A phenylalanine on a loop is the most distinctive residue of this site on the target, a HIRAN domain-containing protein from Hydrogenophilales. The binder is an 87-residue minibinder that meets the site with two helices. All structures and binding effects described here are computed, and none is measured.

Target sequence: MIRRDFIKNIASLLGLGALPVAVQAREAATRRHLIQQCPLAGFQYHEGEALWSQMSAGNRLELIREPANPFDANAIRIDWNGHKLGYIPRIQNQAAARLLDEGTRLEARIGRLETHSNPWNRMEVEVWLVV

Starting binder: MSEEERQRARDKAAFEHMMKELREASKFLSRRLREGAISMEEYERRMRDFYRDQKFLYEELIGGDPAVLEEFRRKVEERIREVRREQ

The predicted pose of the binder on its target:
């Protein structure tokens, strides 16, 4: 319940004399919590090498469930800008796969990129819970 | 459904998946070859490494039929020959 004086006080803080409480509610921040960091499996067989100069830490990655994958029912494919880069490793994908299958909002980002002869060490994937 | 039928279904699904992965890897690697980013020798080496990695996964996770692996090997080598002729 909003008192008349409360509405006036918020308006004066903004210096314009008019700010409904509904404007503040529309600005509520989305929260993100890092839940996993892992290497990227299979980097050497997909487009990441050719796209290397275009990718940077912090770039958004796409998490794509592949429940019909005959090698792993928990498979989660990682794409960058529509290009396949590889997969979340099988030994680390169970929790994220369950969350995705339950409709939980997850986002992935490039955590670290490093030139390295071992493809496993080239990209760190971050998985974030979005609330 | 018998255990034999279930295993045949797993082998078929695995083969189809390996063929999809082969097409994707070859599409990428052949583009790199055409761009001059890798040599034909490097293309062949990466394609054969791809076969080896898929073979390991199939044997460990599916357990299956050596004939499936032989057919997949033939598909990989056929693709290498096709690309080599284009050079």

Initially, binder residues Ala14, His17, Met18, Leu57, Leu61 and Ile62 surround that phenylalanine, Phe71, while Phe50 and Asp53 meet target Tyr45. Salt bridges reach target Lys84 and Glu49. Each variant changes the baseline, meaning the best binder so far, and its changes are kept only if they bring a predicted gain.

Changing alanine 14 to tyrosine gives a large predicted loss. The alanine, on the first helix, lies against target Phe71, and the variant has no reliable bound arrangement. A phenolic ring probably needs more room than this spot offers.

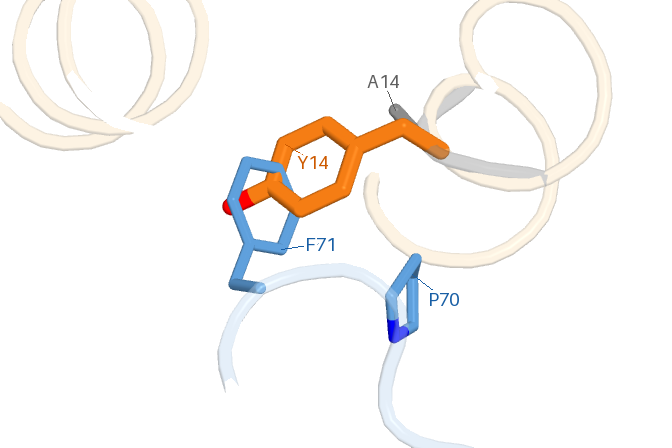
Alanine 14 to tyrosine, overlaid on the earlier pose near target Pro70 and Phe71, with the old side chain gray, the new one orange and target residues blue. These views use one predicted model apiece and draw its polar contacts as dashes; the discussion ignores those that don't recur across predictions.

With histidine 17 to phenylalanine and glutamate 21 to methionine, predicted affinity is much lower. His17 rests on target Pro70 and Phe71, and Glu21 pairs with target Lys84. The variant cannot be placed with confidence. Methionine cannot form that salt bridge, a plausible cause, although the two changes are not separated here.

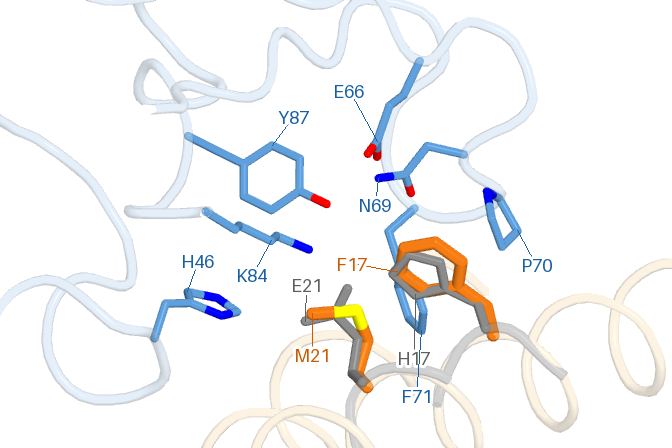
Histidine 17 to phenylalanine and glutamate 21 to methionine, near target Pro70, Phe71 and Lys84.

Tyrosine 58 to phenylalanine with leucine 61 to valine brings a predicted gain, and both enter the baseline. On the second helix, either ring at 58 only grazes target Phe71. Val61 keeps leucine's contact with Phe71 but drops the one with target Arg90. A shorter hydrophobic group may sit better beside that charged residue, though removing the hydroxyl could also matter.

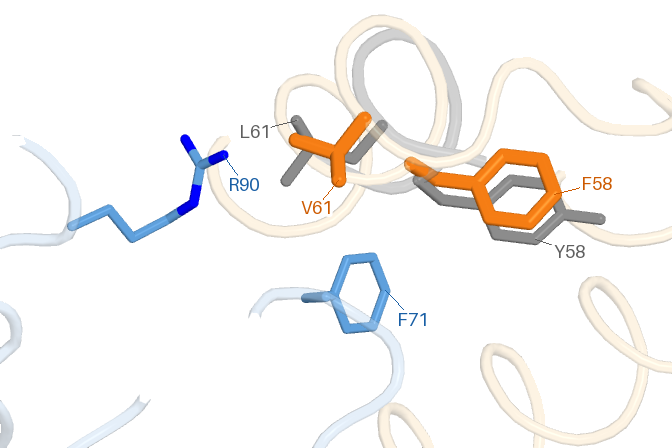
Leucine 61 to valine and tyrosine 58 to phenylalanine, beside target Phe71 and Arg90.

Glutamate 24 to aspartate and phenylalanine 28 to tyrosine together cause a large predicted loss. The shorter acid loses its salt bridge to target Lys84. Tyr28 retains contacts with target His46, Glu47 and Ala50 and adds Tyr45. The cost may lie in the acid's reduced reach or in accommodating the new hydroxyl.

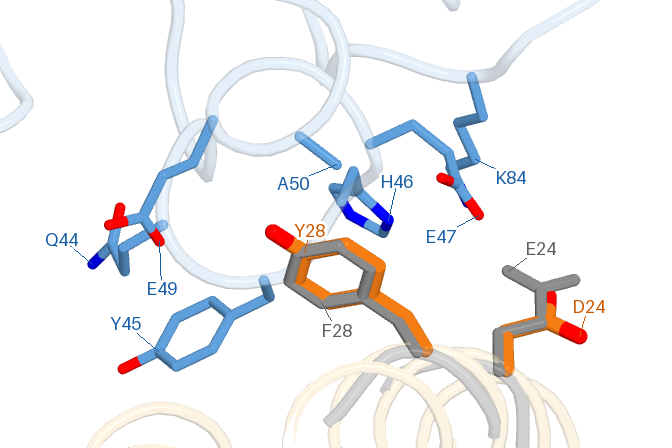
Phenylalanine 28 to tyrosine and glutamate 24 to aspartate, with target Tyr45, His46, Glu47 and Lys84.

Combining arginine 46 to lysine with isoleucine 62 to leucine lowers predicted affinity sharply. In the baseline, Arg46 pairs with target Glu49 and Ile62 touches target Phe71. Both changes conserve chemical class, yet no dependable complex emerges, so contacts cannot show which is responsible.

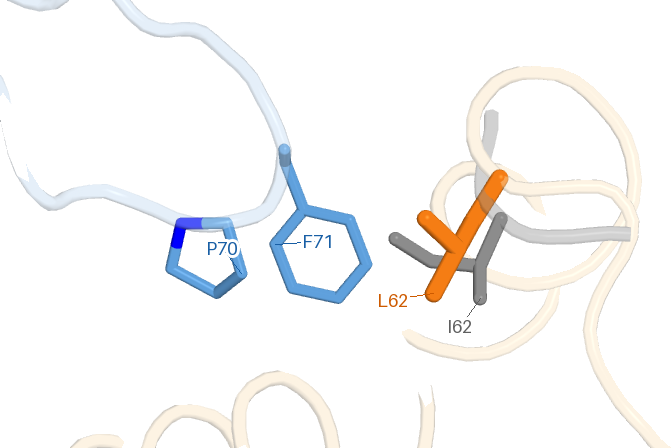
Isoleucine 62 to leucine, beside target Pro70 and Phe71.

Valine 61 to isoleucine gives a predicted loss. Isoleucine keeps the contact with target Phe71 and reaches target Arg90, as the original leucine did. This single change suggests that extra hydrocarbon near the arginine is unhelpful, even though it adds contact.

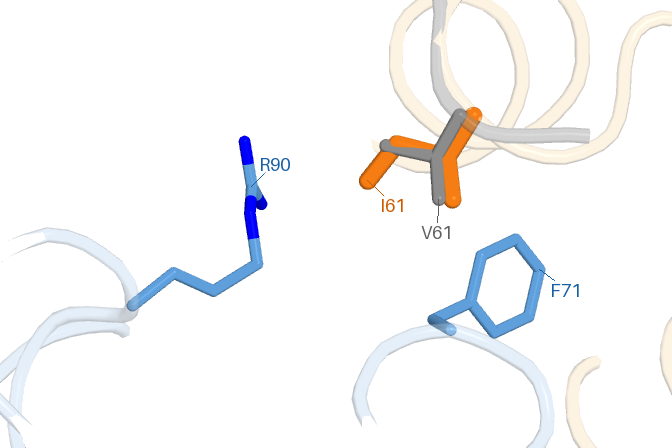
Valine 61 to isoleucine, with target Phe71 and Arg90.

Histidine 17 to phenylalanine, now with aspartate 49 to asparagine, raises predicted affinity, and both are carried forward. Phe17 covers target Asn69 as well as Pro70 and Phe71. Binder residue 49 keeps its backbone hydrogen bond to target Tyr45 while shedding a negative charge. Better loop packing or less repulsion from the acidic target helix could explain the gain. The result also points to Met21 as the likelier problem in the earlier pairing.

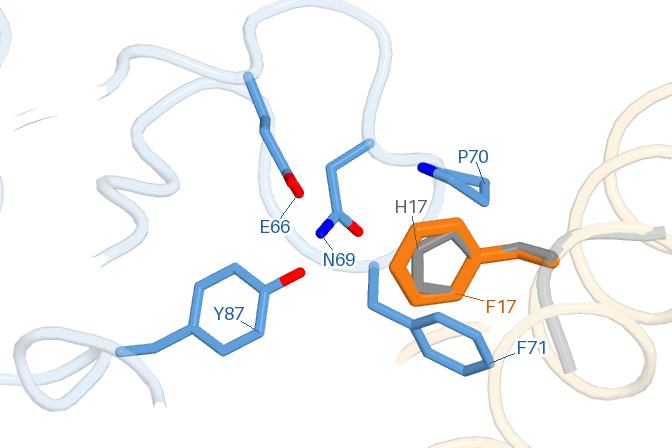
Histidine 17 to phenylalanine, near target Asn69, Pro70 and Phe71.

Phenylalanine 50 to leucine with glutamine 54 to tyrosine yields a predicted gain and becomes the baseline. Leu50 preserves both the packing and the backbone hydrogen bond with target Tyr45. Gln54 has no stable partner on the target, whereas Tyr54 reaches Phe71, plausibly enclosing that ring more fully. Elsewhere, binder Arg32 settles against target Glu49 and binder Glu24 loses its bridge to Lys84. Neither change can be credited alone.

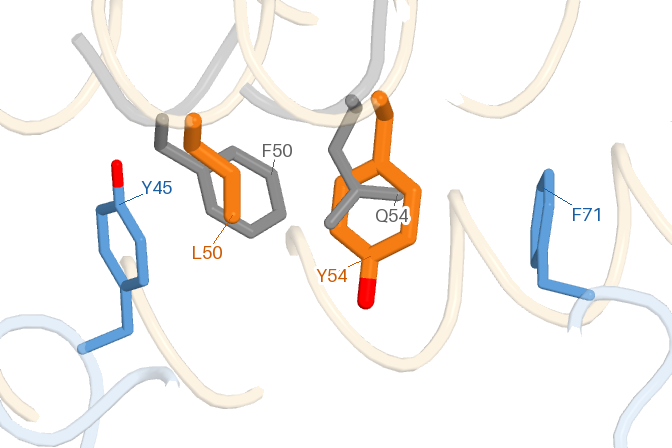
Phenylalanine 50 to leucine and glutamine 54 to tyrosine, with target Tyr45 and Phe71.

Aspartate 53 to valine produces a large predicted loss. The aspartate hydrogen-bonds to target Tyr45, which a valine side chain cannot do, and the variant's placement becomes uncertain. The position appears to need a polar partner for the tyrosine.

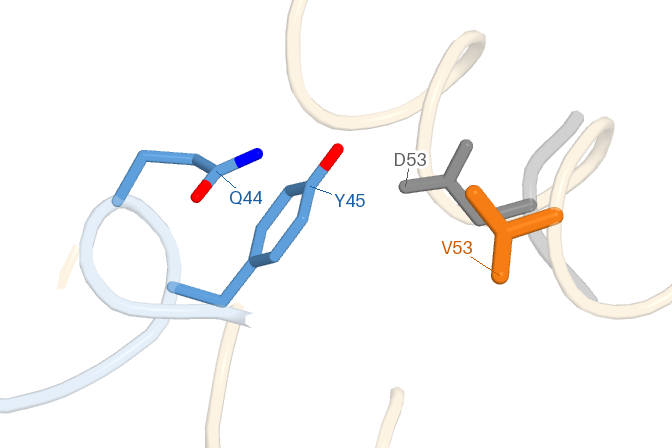
Aspartate 53 to valine, beside target Gln44 and Tyr45.

After changing valine 61 to glutamine, predicted affinity is essentially unchanged, so valine stays. Glutamine only brushes target Phe71 and Arg90, but binder Phe58 now meets Phe71 and binder Asp53 packs against Tyr45. These adjustments may offset the lost valine contact.

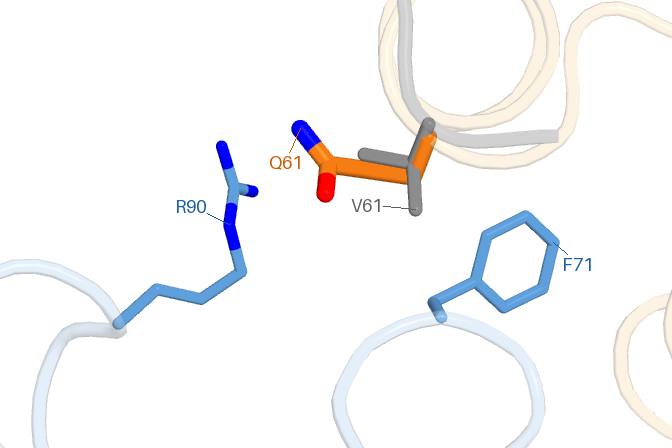
Valine 61 to glutamine, near target Phe71 and Arg90.

Alanine 13 to glycine with aspartate 53 to asparagine leaves predicted affinity far lower. Residue 13 skims target Pro70 in either form. Asn53 still hydrogen-bonds to target Tyr45, but the backbone bonds from binder Asn49 and Leu50 to that tyrosine disappear, while the Glu24 bridge returns. Glycine may destabilize the first helix, or the neutral amide may disturb the bonding around Tyr45.

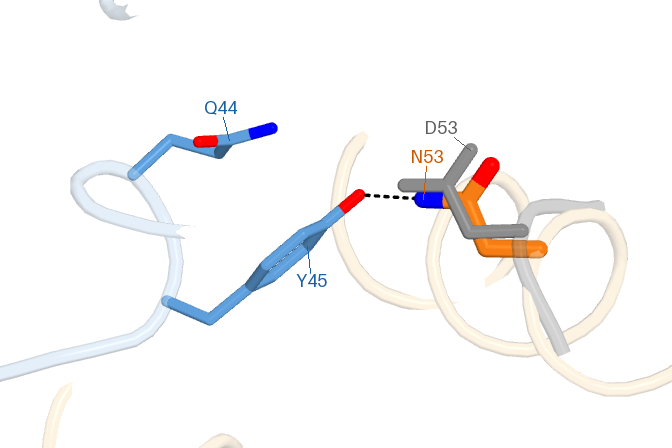
Aspartate 53 to asparagine, with target Gln44 and Tyr45.

Pairing phenylalanine 17 to histidine with leucine 57 to valine leads to a predicted loss. His17 gives up the contact with target Asn69. Val57 still touches target Phe71, but binder Phe58 replaces Val61 against that ring, and the Glu24 bridge re-forms. The two smaller side chains probably cover the loop less well.

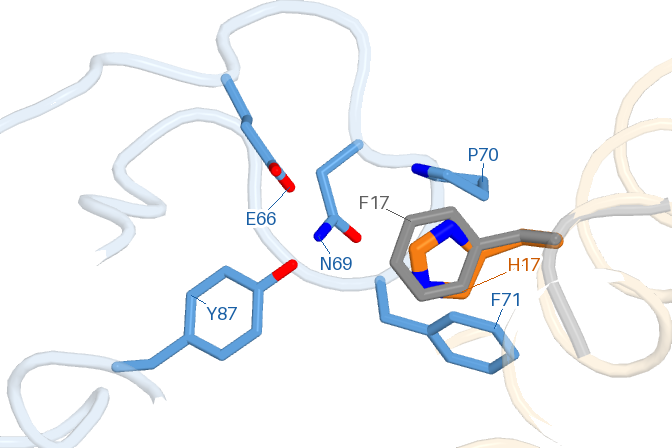
Phenylalanine 17 to histidine, beside target Asn69, Pro70 and Phe71.

For leucine 57 to lysine with isoleucine 62 to tryptophan, the predicted loss is large. Both positions still touch target Phe71, and binder Trp62 and Ala14 gain contact with Pro70. Again binder Phe58 takes over from Val61 and the Glu24 bridge returns. A charge beside the target's ring, or crowding by the indole, could outweigh the added contacts.

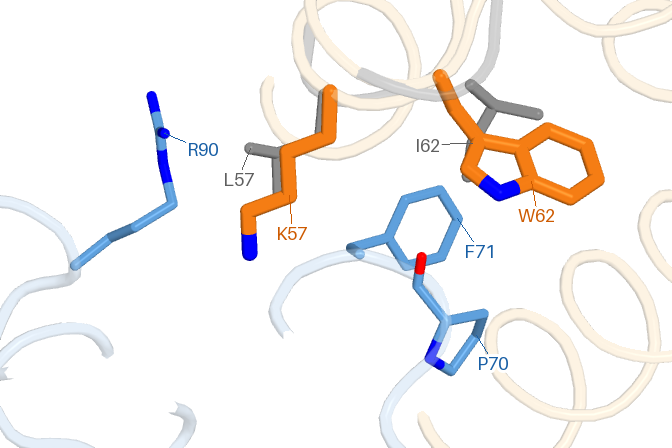
Isoleucine 62 to tryptophan and leucine 57 to lysine, with target Pro70, Phe71 and Arg90.

Glutamate 21 to glutamine and tyrosine 54 to leucine make predicted affinity much lower. The salt bridge to target Lys84 becomes a hydrogen bond, Leu54 scarcely reaches target Phe71, and binder Arg32 no longer packs against Glu49. New packing on target Tyr45 and the separation of binder Lys20 from Lys84 apparently fail to compensate.

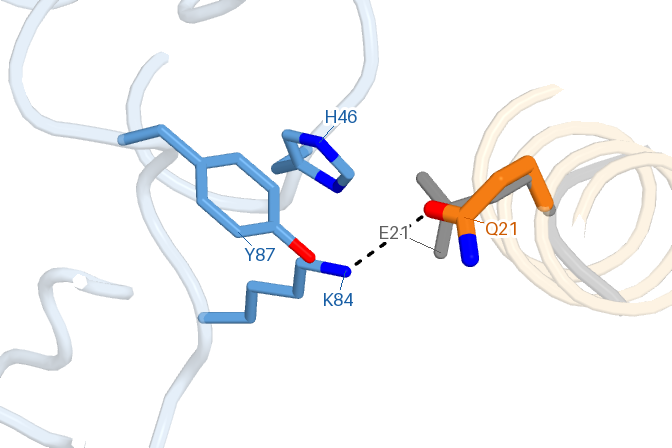
Glutamate 21 to glutamine, near target His46, Lys84 and Tyr87.

Phenylalanine 17 to tyrosine with glutamate 24 to lysine results in a large predicted loss. Tyr17 keeps the loop contacts and adds hydrogen bonds to target Asn69 and Tyr87. Where Glu24 makes only glancing contact with target Lys84, Lys24 brings a like charge close, although binder Lys20 is no longer nearby. Repulsion is a plausible cause, but burying the hydroxyl may also carry a cost.

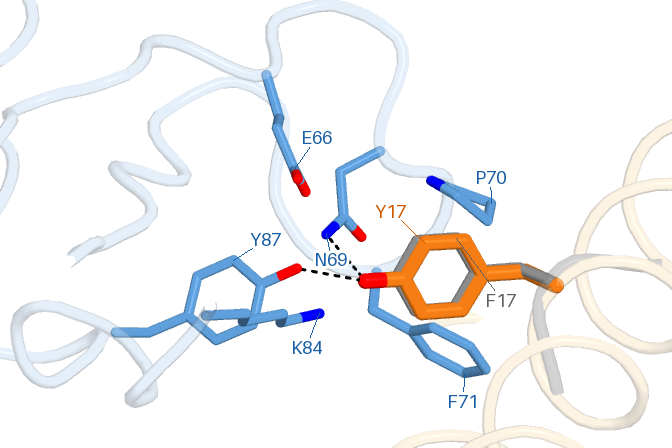
Phenylalanine 17 to tyrosine, with target Asn69, Pro70, Phe71 and Tyr87.

Changing aspartate 53 to glutamate gives a predicted gain and sets a new baseline. The longer acid keeps the hydrogen bond to target Tyr45 and also lies against it. Binder Phe28 now meets Tyr45 and Glu24 regains its bridge, while Asn49 loses its backbone bond. The extra methylene seems to improve the fit without sacrificing the carboxylate.

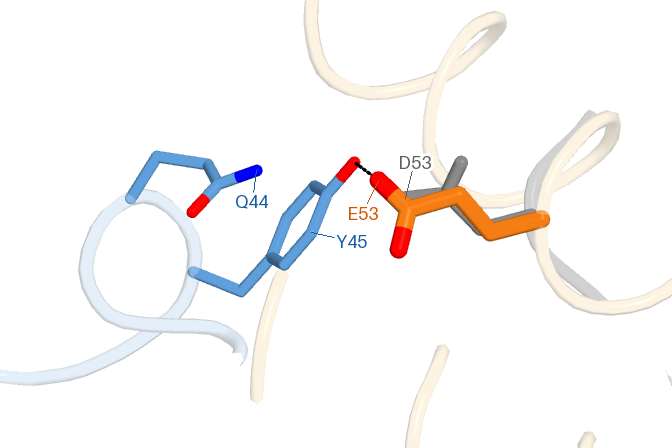
Aspartate 53 to glutamate, beside target Gln44 and Tyr45.

With asparagine 49 to valine and leucine 57 to glutamine, predicted affinity falls steeply. Binder residue 49 has little contact with target Tyr45 either way. Leu57 spans target Phe71 and Arg90, whereas Gln57 retains only Phe71. An amide may be a poor neighbor for that ring, and valine's low helix propensity may contribute.

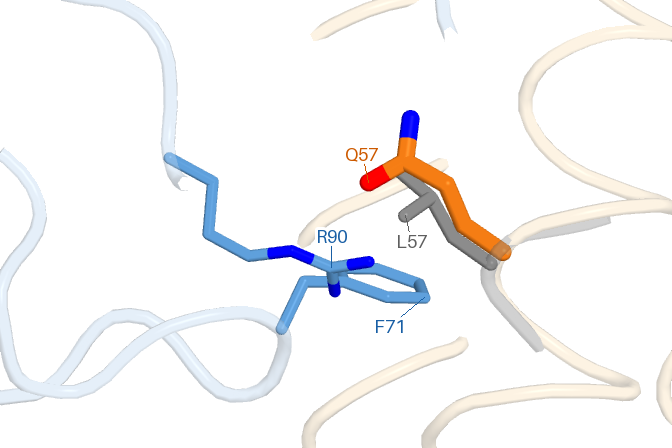
Leucine 57 to glutamine, near target Phe71 and Arg90.

Alanine 14 to lysine with arginine 46 to lysine brings a large predicted loss. Lys14 still touches target Phe71 but introduces bulk and charge. Lys46 keeps the salt bridge to target Glu49 but lacks arginine's hydrogen bond to the backbone of target Gln44. Binder Arg32 and Val61 also lose packing, while Phe58 gains it. Either change could be responsible.

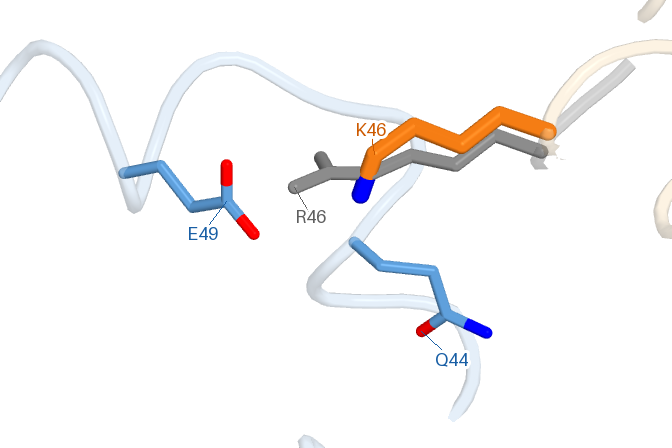
Arginine 46 to lysine, with target Gln44 and Glu49.

The best design is therefore the Glu53 variant, which also carries Phe17, Asn49, Leu50, Tyr54, Phe58 and Val61. Its predicted affinity is far higher than that of the starting binder, and its interface is modelled with confidence.

Final binder: MSEEERQRARDKAAFEFMMKELREASKFLSRRLREGAISMEEYERRMRNLYREYKFLFEEVIGGDPAVLEEFRRKVEERIREVRREQ

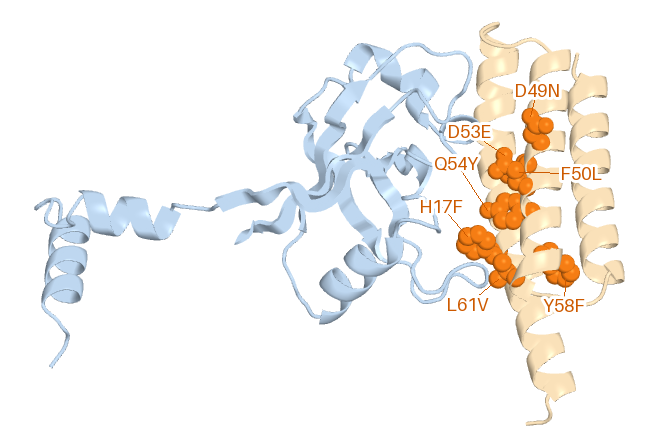
The final complex, with the target pale blue, the binder pale orange and side chains that differ from the start as orange spheres.

The predictions favor a close, largely hydrophobic enclosure of target Phe71, built from small Ala14, aromatic Phe17 and Tyr54, and nonpolar Met18, Leu57 and Ile62. At binder position 61, valine or glutamine does better than isoleucine. Target Tyr45 is best served by glutamate at 53, the one gain traced to a single change, with Phe28 and Leu50 alongside. Around these two rings, the favored design has complementary charges: binder Glu21 and Glu24 face target Lys84, Arg31 faces Glu47, and Arg32 and Arg46 face Glu49.

The predictions argue against bulk at 14 and against removing the acid at 53. With less certainty, because the changes come in pairs, they also disfavor polar residues at 57, a neutral residue at 21, a shorter or positive one at 24, and replacements for Arg46 or Ile62. Added contacts alone are a poor guide, since several variants gain them while losing predicted affinity.